# Shaping a nanobody against archemetzincin

The target is bacterial archemetzincin: MRMENPRYAYNDTRCQYNSKLILKHLLDRNFQDSFRLIGVTPVDLYVPILKYVFGLAQIQGKCSIISLHRLYPMFYDQPSNPDLLLARVEKTALHELGHTLGLTHCRDRRCVMYSSTRIEDTDLKQPDFCCTCFELFQWYLKKFLHQSF

The starting nanobody, numbered sequentially along its chain, is: QVQLVESGGGLVQAGDSLRLACAASGIISSILGMGWFRQAPGKEREYIARIFYRNDRTYYADSVKGRYTISRDNAKNTAYLQMNSLKPEDTANYYCAALVLSFSADGIVLRIYWGQGTQVTVSS

Backbone model:
Amino acid sequence: MRMENPRYAYNDTRCQYNSKLILKHLLDRNFQDSFRLIGVTPVDLYVPILKYVFGLAQIQGKCSIISLHRLYPMFYDQPSNPDLLLARVEKTALHELGHTLGLTHCRDRRCVMYSSTRIEDTDLKQPDFCCTCFELFQWYLKKFLHQSF
Amino acid sequence: QVQLVESGGGLVQAGDSLRLACAASGIISSILGMGWFRQAPGKEREYIARIFYRNDRTYYADSVKGRYTISRDNAKNTAYLQMNSLKPEDTANYYCAALVLSFSADGIVLRIYWGQGTQVTVSS
């Protein structure tokens, strides 16, 4: 079952959905049994200063969202490709998870924390952190796990 | 629900080796990684080792680096901690933890599951 259609976030001029409003709505829900949550939506997302985004996350927070809309090969006039879609979703989800732990964008194009401004960026990067980002990921994870006790 | 069960603890002499196992059971979507913590009496819990399943990257605390090795067997949904050259200061209750990715009604959910612990005692 997916998130409800987020009509409250729709912008008629852009024909897109405001990702900050959706994230805020998701944060108002109670997710007591999860360490982190990545909401998944089929709708096209934006933030005001960008044409679109693949996702949005709280920095050092519990919640993030990702959009499937621009991850589908068919959005780019390509045949349906479930393996490619899954690869794109995994990279996008791992990227937003990194943000929820405290990671920021990386300058290494092969690092999953590299900022994807177009789908080619996502396709070229690996579903892995570079060495530096991996050390930060592990440091934040250790910190949060200790705080949970 | 995922359940983690540790085994392989016991009483050994300084310099001995032990191998701990952490077996995962239940509905398992995707394990992202496994980790080991230990807690000695009167001390805070120490994060000592972990393995990230996507690329087998590992981490070891300085206190155990070079002596402990974490590994996994995906067919059995089990992670192992090989502990060599044990010292009395390694005496602790050892816990495993798993980061599990699952699909739910609200999307993709990351959960942490914990084992009950297994005691390791190293005598002089």

All structures and effects on binding described here come from computation, not from experiment.

Variant 1. The binder takes four substitutions: Arg50 to Thr and Arg57 to Asp in CDR2, and Gly107 to Lys and Ile108 to Leu in CDR3. The predicted effect is negative. In the parent, Arg50 rests against the target's Gln138, while Arg57 lies on Phe134 and hydrogen-bonds to the Phe129 backbone. Gly107 only grazes the target's Ile38 and Val40, whereas Ile108 packs against both. The variant cannot be placed reliably, and no single substitution can be blamed. The starting design remains the parent.

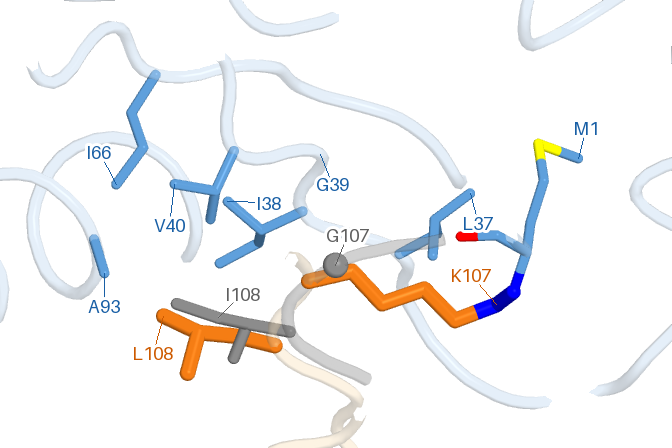
Ile108 to Leu and Gly107 to Lys near the target's Ile38, Gly39 and Val40, with old side chains in gray, new ones in orange and target residues in blue. In every panel, a dashed line is a polar contact in that particular model; the text follows the consensus of the predictions, so the two can differ.

Variant 2. Gly107 to Phe, in the binder's CDR3, is predicted to improve binding greatly. Where glycine hardly reached the target, the ring nestles among its Met1, Arg2, Met3, Leu26, Phe31, Leu37 and Gly39. It probably fills a largely hydrophobic hollow, burying enough surface to outweigh the loss of the salt bridge between binder Asp106 and target Arg29. This variant becomes the parent.

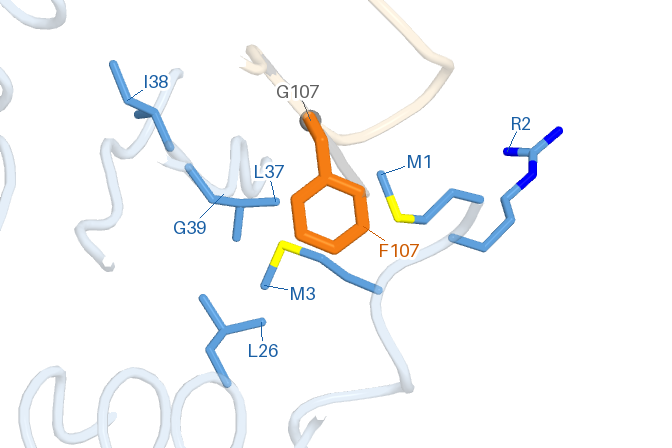
Gly107 to Phe among the target's Met1, Arg2, Met3, Leu26, Leu37 and Gly39.

Variant 3. Changing the binder's Ile112 to Asp, later in CDR3, has a negative predicted effect. Isoleucine sits against the target's Phe35 and Leu145; aspartate keeps Leu145 and meets Phe149 but leaves Phe35. A carboxylate is costly to strip of water, and these nonpolar neighbors likely offer little in return. Ile112 stays.

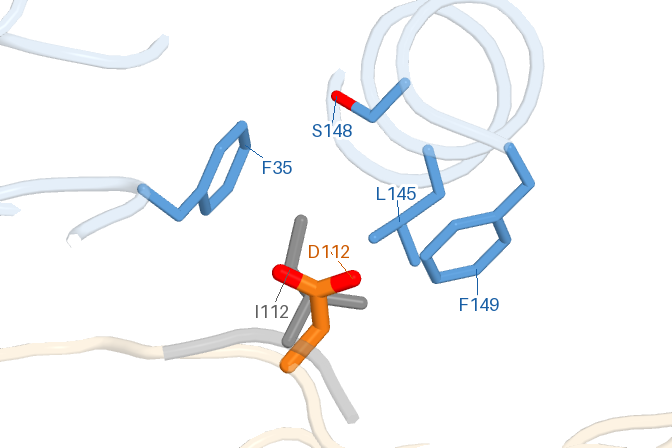
Ile112 to Asp beside the target's Phe35, Leu145 and Phe149.

Variant 4. Ser104 to Asp, in the binder's CDR3, leaves predicted binding essentially unchanged. Serine only brushes the target's Met1, while aspartate leans on it and hydrogen-bonds to its backbone. A chain end is often mobile and wet, which may explain why the new bond counts for so little. The parent keeps serine.

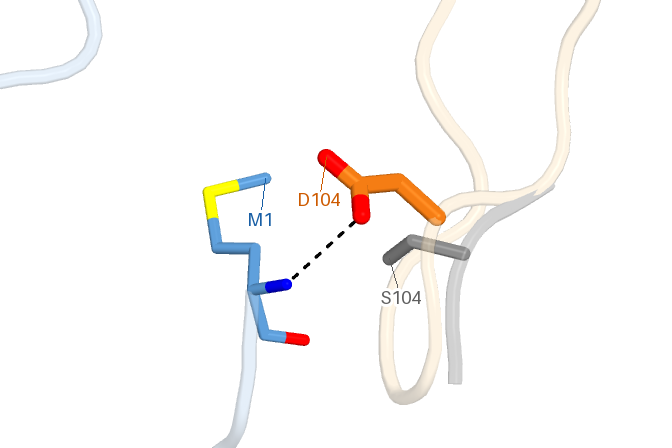
Ser104 to Asp next to the target's Met1.

Variant 5. With the binder's Ile108 to Ser, the predicted effect is strongly negative. Ile108 pairs backbone to backbone with Ile38 in a target strand and lays its side chain over Ile38 and Val40. With serine, no dependable binding arrangement emerges. Serine could make the same backbone bond, so the missing hydrophobic bulk and weaker preference for strand geometry are the likelier causes. Isoleucine is retained.

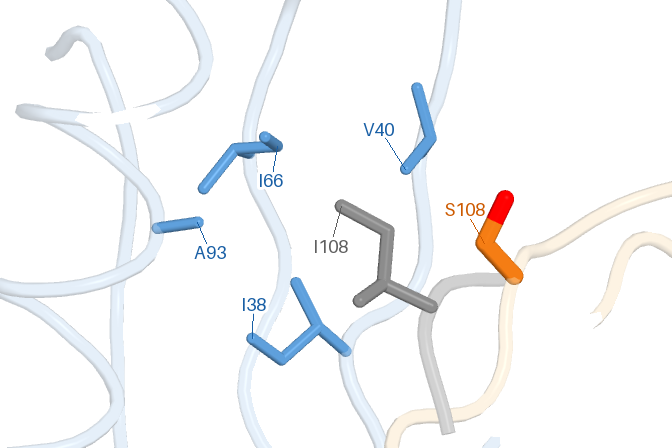
Ile108 to Ser with the target's Ile38, Val40, Ile66 and Ala93.

Variant 6. For Asp106 to Ser, in the binder's CDR3, the predicted effect is neutral. Both residues touch the target's Arg2 and Met3, hydrogen-bond to the Met3 backbone and pair their own backbone with Val40. Since serine does all this too, the negative charge appears dispensable in this parent. The substitution is not carried forward.

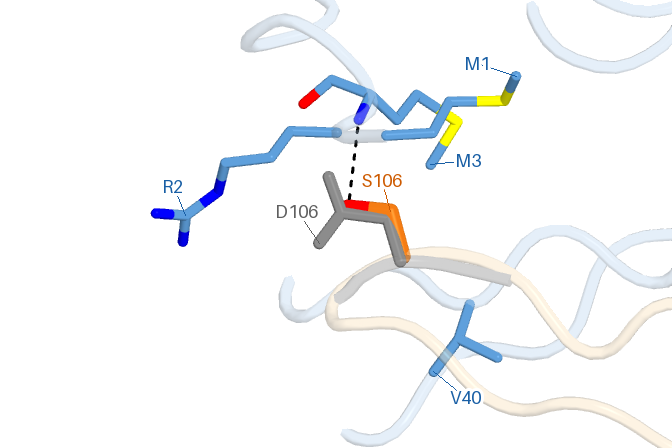
Asp106 to Ser alongside the target's Arg2, Met3 and Val40.

Variant 7. The binder's Phe107 to His is predicted to impair binding. Histidine adds a hydrogen bond to the target's Met1 backbone, but of the residues that surrounded phenylalanine it packs against only Met1 and Leu37. The smaller, more polar ring seems to fill the hollow too poorly for that bond to compensate. Phe107 stays.

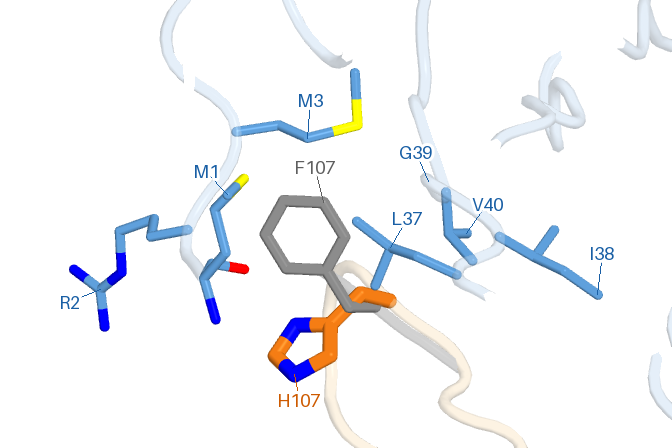
Phe107 to His near the target's Met1, Met3 and Leu37.

Variant 8. Leu99 to Ile, early in the binder's CDR3, makes no real difference to predicted binding. Either isomer rests on Leu141 in a target helix, and a few contacts come and go elsewhere. This spot apparently accepts both branching patterns, and the parent keeps leucine.

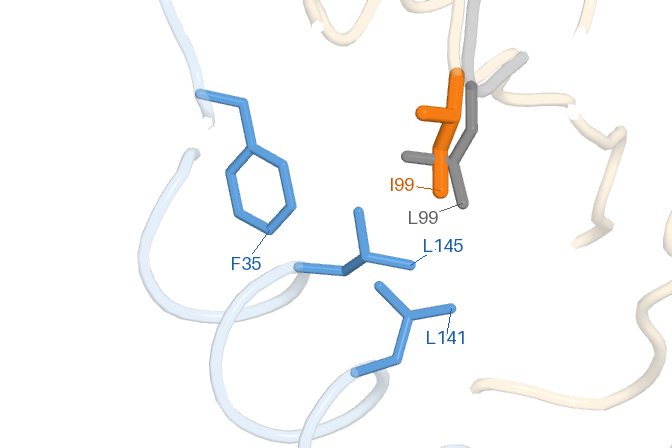
Leu99 to Ile by the target's Phe35, Leu141 and Leu145.

Variant 9. The predicted effect of the binder's Phe107 to Ser is negative. The ring's broad packing gives way to glancing contact with the target's Met1 and the strand from Leu37 to Val40. Alongside glycine and histidine, this suggests that the site rewards a large nonpolar side chain. The parent is unchanged.

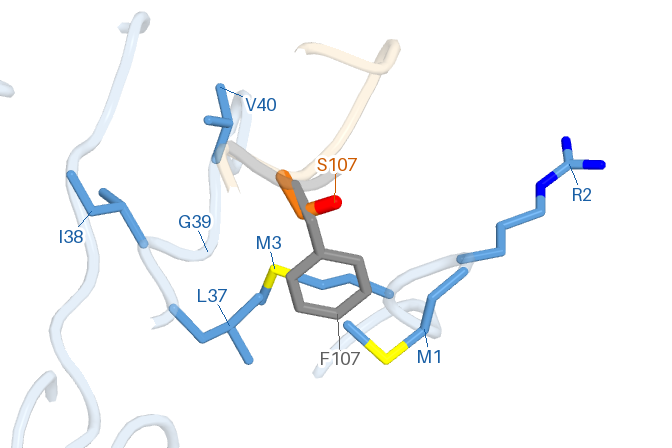
Phe107 to Ser with the target's Met1, Leu37, Ile38, Gly39 and Val40.

Variant 10. Swapping the binder's Ile108 to Arg is predicted to impair binding severely. The modelled complex becomes too uncertain to say what replaces the packing on the target's Ile38 and Val40. Arginine is large where serine was small, so size alone is evidently not enough, and the patch probably needs a compact hydrophobic partner. Ile108 remains.

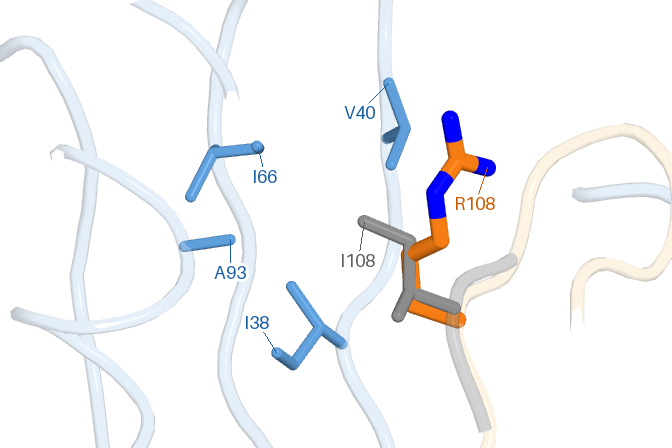
Ile108 to Arg near the target's Ile38, Val40, Ile66 and Ala93.

Variant 11. Phe52 to Tyr, in the binder's CDR2, has a positive predicted effect. Phenylalanine lies along a target helix, against Phe134, Phe137, Gln138 and Leu141. Tyrosine preserves the aromatic packing with Phe134 and Phe137, but drops the others and shows no new hydrogen bond. The contacts do not explain the gain. Tyr52 joins Phe107 in the new parent.

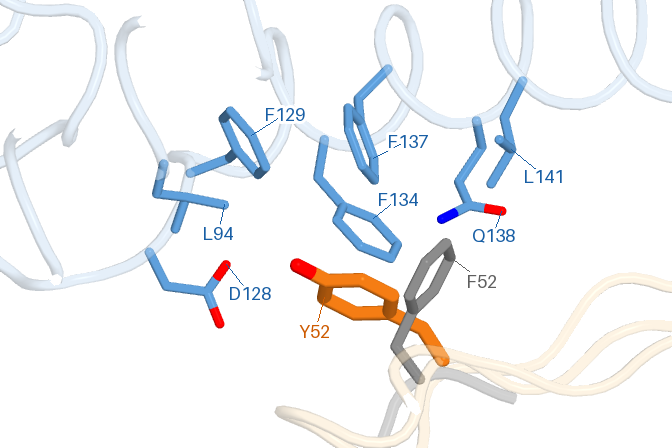
Phe52 to Tyr beside the target's Phe134, Phe137, Gln138 and Leu141.

Variant 12. Ser29 to Leu, in the binder's CDR1, has no appreciable predicted effect. Neither residue makes lasting contact with the target, so the added hydrophobic surface presumably has nothing to cover in this arrangement. The parent keeps serine.

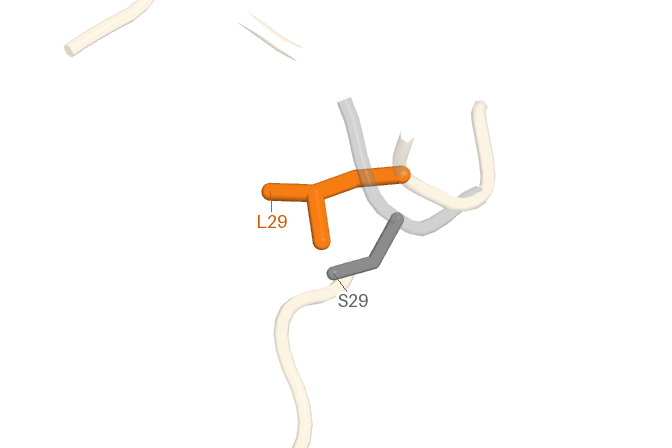
Ser29 to Leu, with no target residue near enough to be drawn.

Variant 13. With Asn55 to Gln in the binder's CDR2, predicted binding holds steady. Asparagine skims the target's Asp128 and Phe134, and the longer glutamine settles onto Phe134. Meanwhile the binder's Arg50 moves from the target's Gln138 toward Lys142, a like charge, which may offset any benefit. Asn55 is kept.

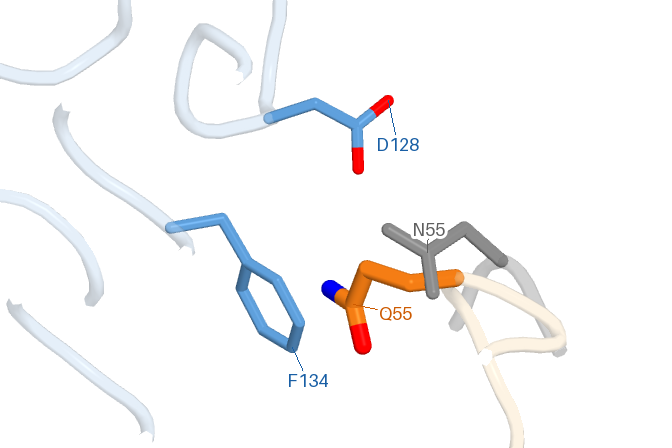
Asn55 to Gln near the target's Asp128 and Phe134.

Variant 14. The binder's Ile112 to Met is predicted to impair binding. Methionine keeps the target's Phe35 and Leu145 and also reaches Ser148, so lost packing at this position is not the explanation. Both methionine and aspartate lack isoleucine's beta branch, which may help hold CDR3 in shape. Isoleucine stays.

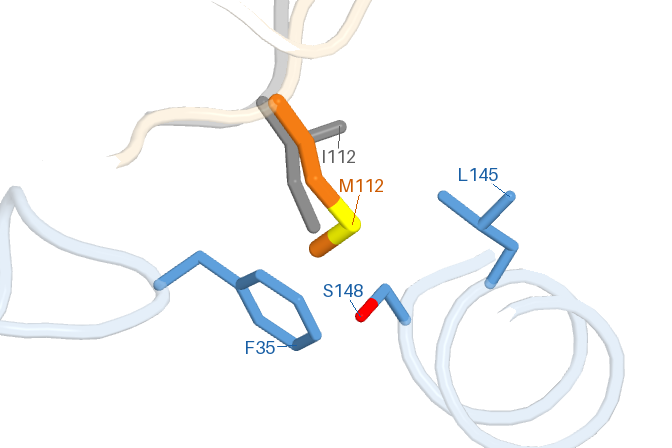
Ile112 to Met with the target's Phe35, Leu145 and Ser148.

Variant 15. The binder receives Ser29 to Leu and Gly33 to Ala in CDR1, Asn55 to Met in CDR2, and Leu110 to Phe in CDR3. Together they are predicted to improve binding. The nanobody shifts on the target, and the previously idle positions 29 and 33 engage: Leu29 meets the target's Val89 and Glu90, and Ala33 meets Phe149. Met55 covers the target's Cys131 and Phe134, going beyond asparagine's light touch. Phe110 retains leucine's backbone bonds to Phe35 and Arg36 and its packing on those residues and Leu97, then extends to Leu141.

The binder's Ser30 also gains a hydrogen bond to the target's Glu90, while framework residues Phe37 and Arg45 lose contacts near the target's C-terminus. Broader nonpolar coverage plausibly helps, but no one substitution can take the credit; Leu29 alone made no difference. All four enter the parent.

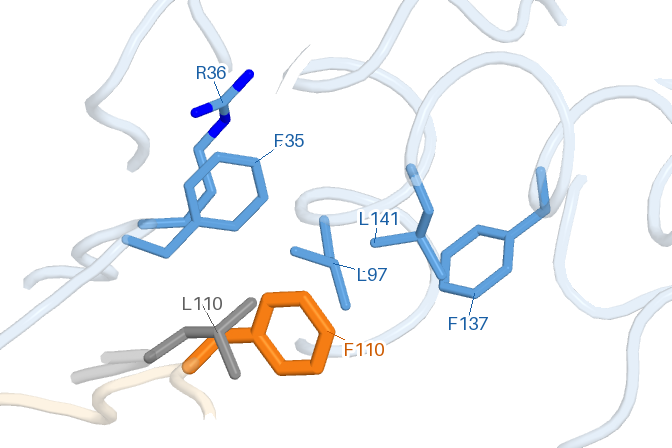
Leu110 to Phe among the target's Phe35, Arg36, Leu97, Phe137 and Leu141.

Variant 16. For Arg57 to Lys, in the binder's CDR2, the predicted effect is negligible. Arginine rests on the target's Phe134, whereas lysine keeps the charge but finds no stable contact. That packing seems to matter little here, perhaps because the binder's Tyr52 and Met55 also cover Phe134. The parent keeps arginine.

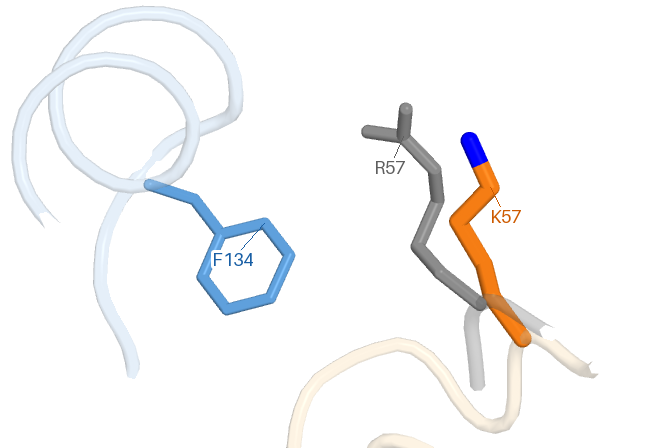
Arg57 to Lys next to the target's Phe134.

The best design overall is variant 15, carrying Leu29, Ala33, Tyr52, Met55, Phe107 and Phe110. It has a confidently modelled interface and is predicted to bind far better than the starting nanobody.

Its sequence is: QVQLVESGGGLVQAGDSLRLACAASGIILSILAMGWFRQAPGKEREYIARIYYRMDRTYYADSVKGRYTISRDNAKNTAYLQMNSLKPEDTANYYCAALVLSFSADFIVFRIYWGQGTQVTVSS

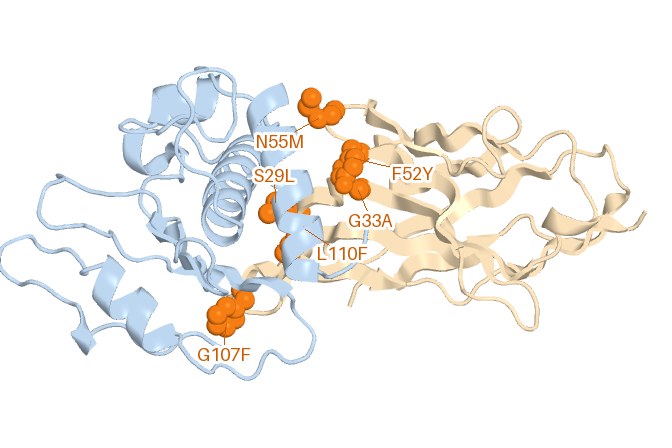
The final complex, with the target in pale blue, the binder in pale orange and side chains that differ from the start as orange spheres.

What the predictions favor against this target is a CDR3 that pairs with the backbone of its Phe35 to Val40 strand and buries hydrophobic side chains alongside. Binder position 107 calls for a large nonpolar ring against the target's N-terminal residues, Leu26 and Leu37. Position 108 favors isoleucine over the target's Ile38 and Val40, and position 110 accommodates leucine or phenylalanine by Phe35 and Leu97.

The target's helices provide further support. Tyrosine is preferred to phenylalanine at binder position 52, beside the target's Phe134, and either leucine or isoleucine at 99 suits Leu141. Leu29, Ala33, Met55 and Phe110 are favored only as a set. In the final model, the binder's Arg54 adds salt bridges to the target's Glu90 and Asp128.

The predictions argue against small or polar residues at binder position 107, serine or arginine at 108, and aspartate or methionine in place of Ile112. The polar swaps tried singly at 55, 57, 104 and 106 offer little, so filling the target's hydrophobic hollow while preserving the strand pairing looks the most promising place to begin.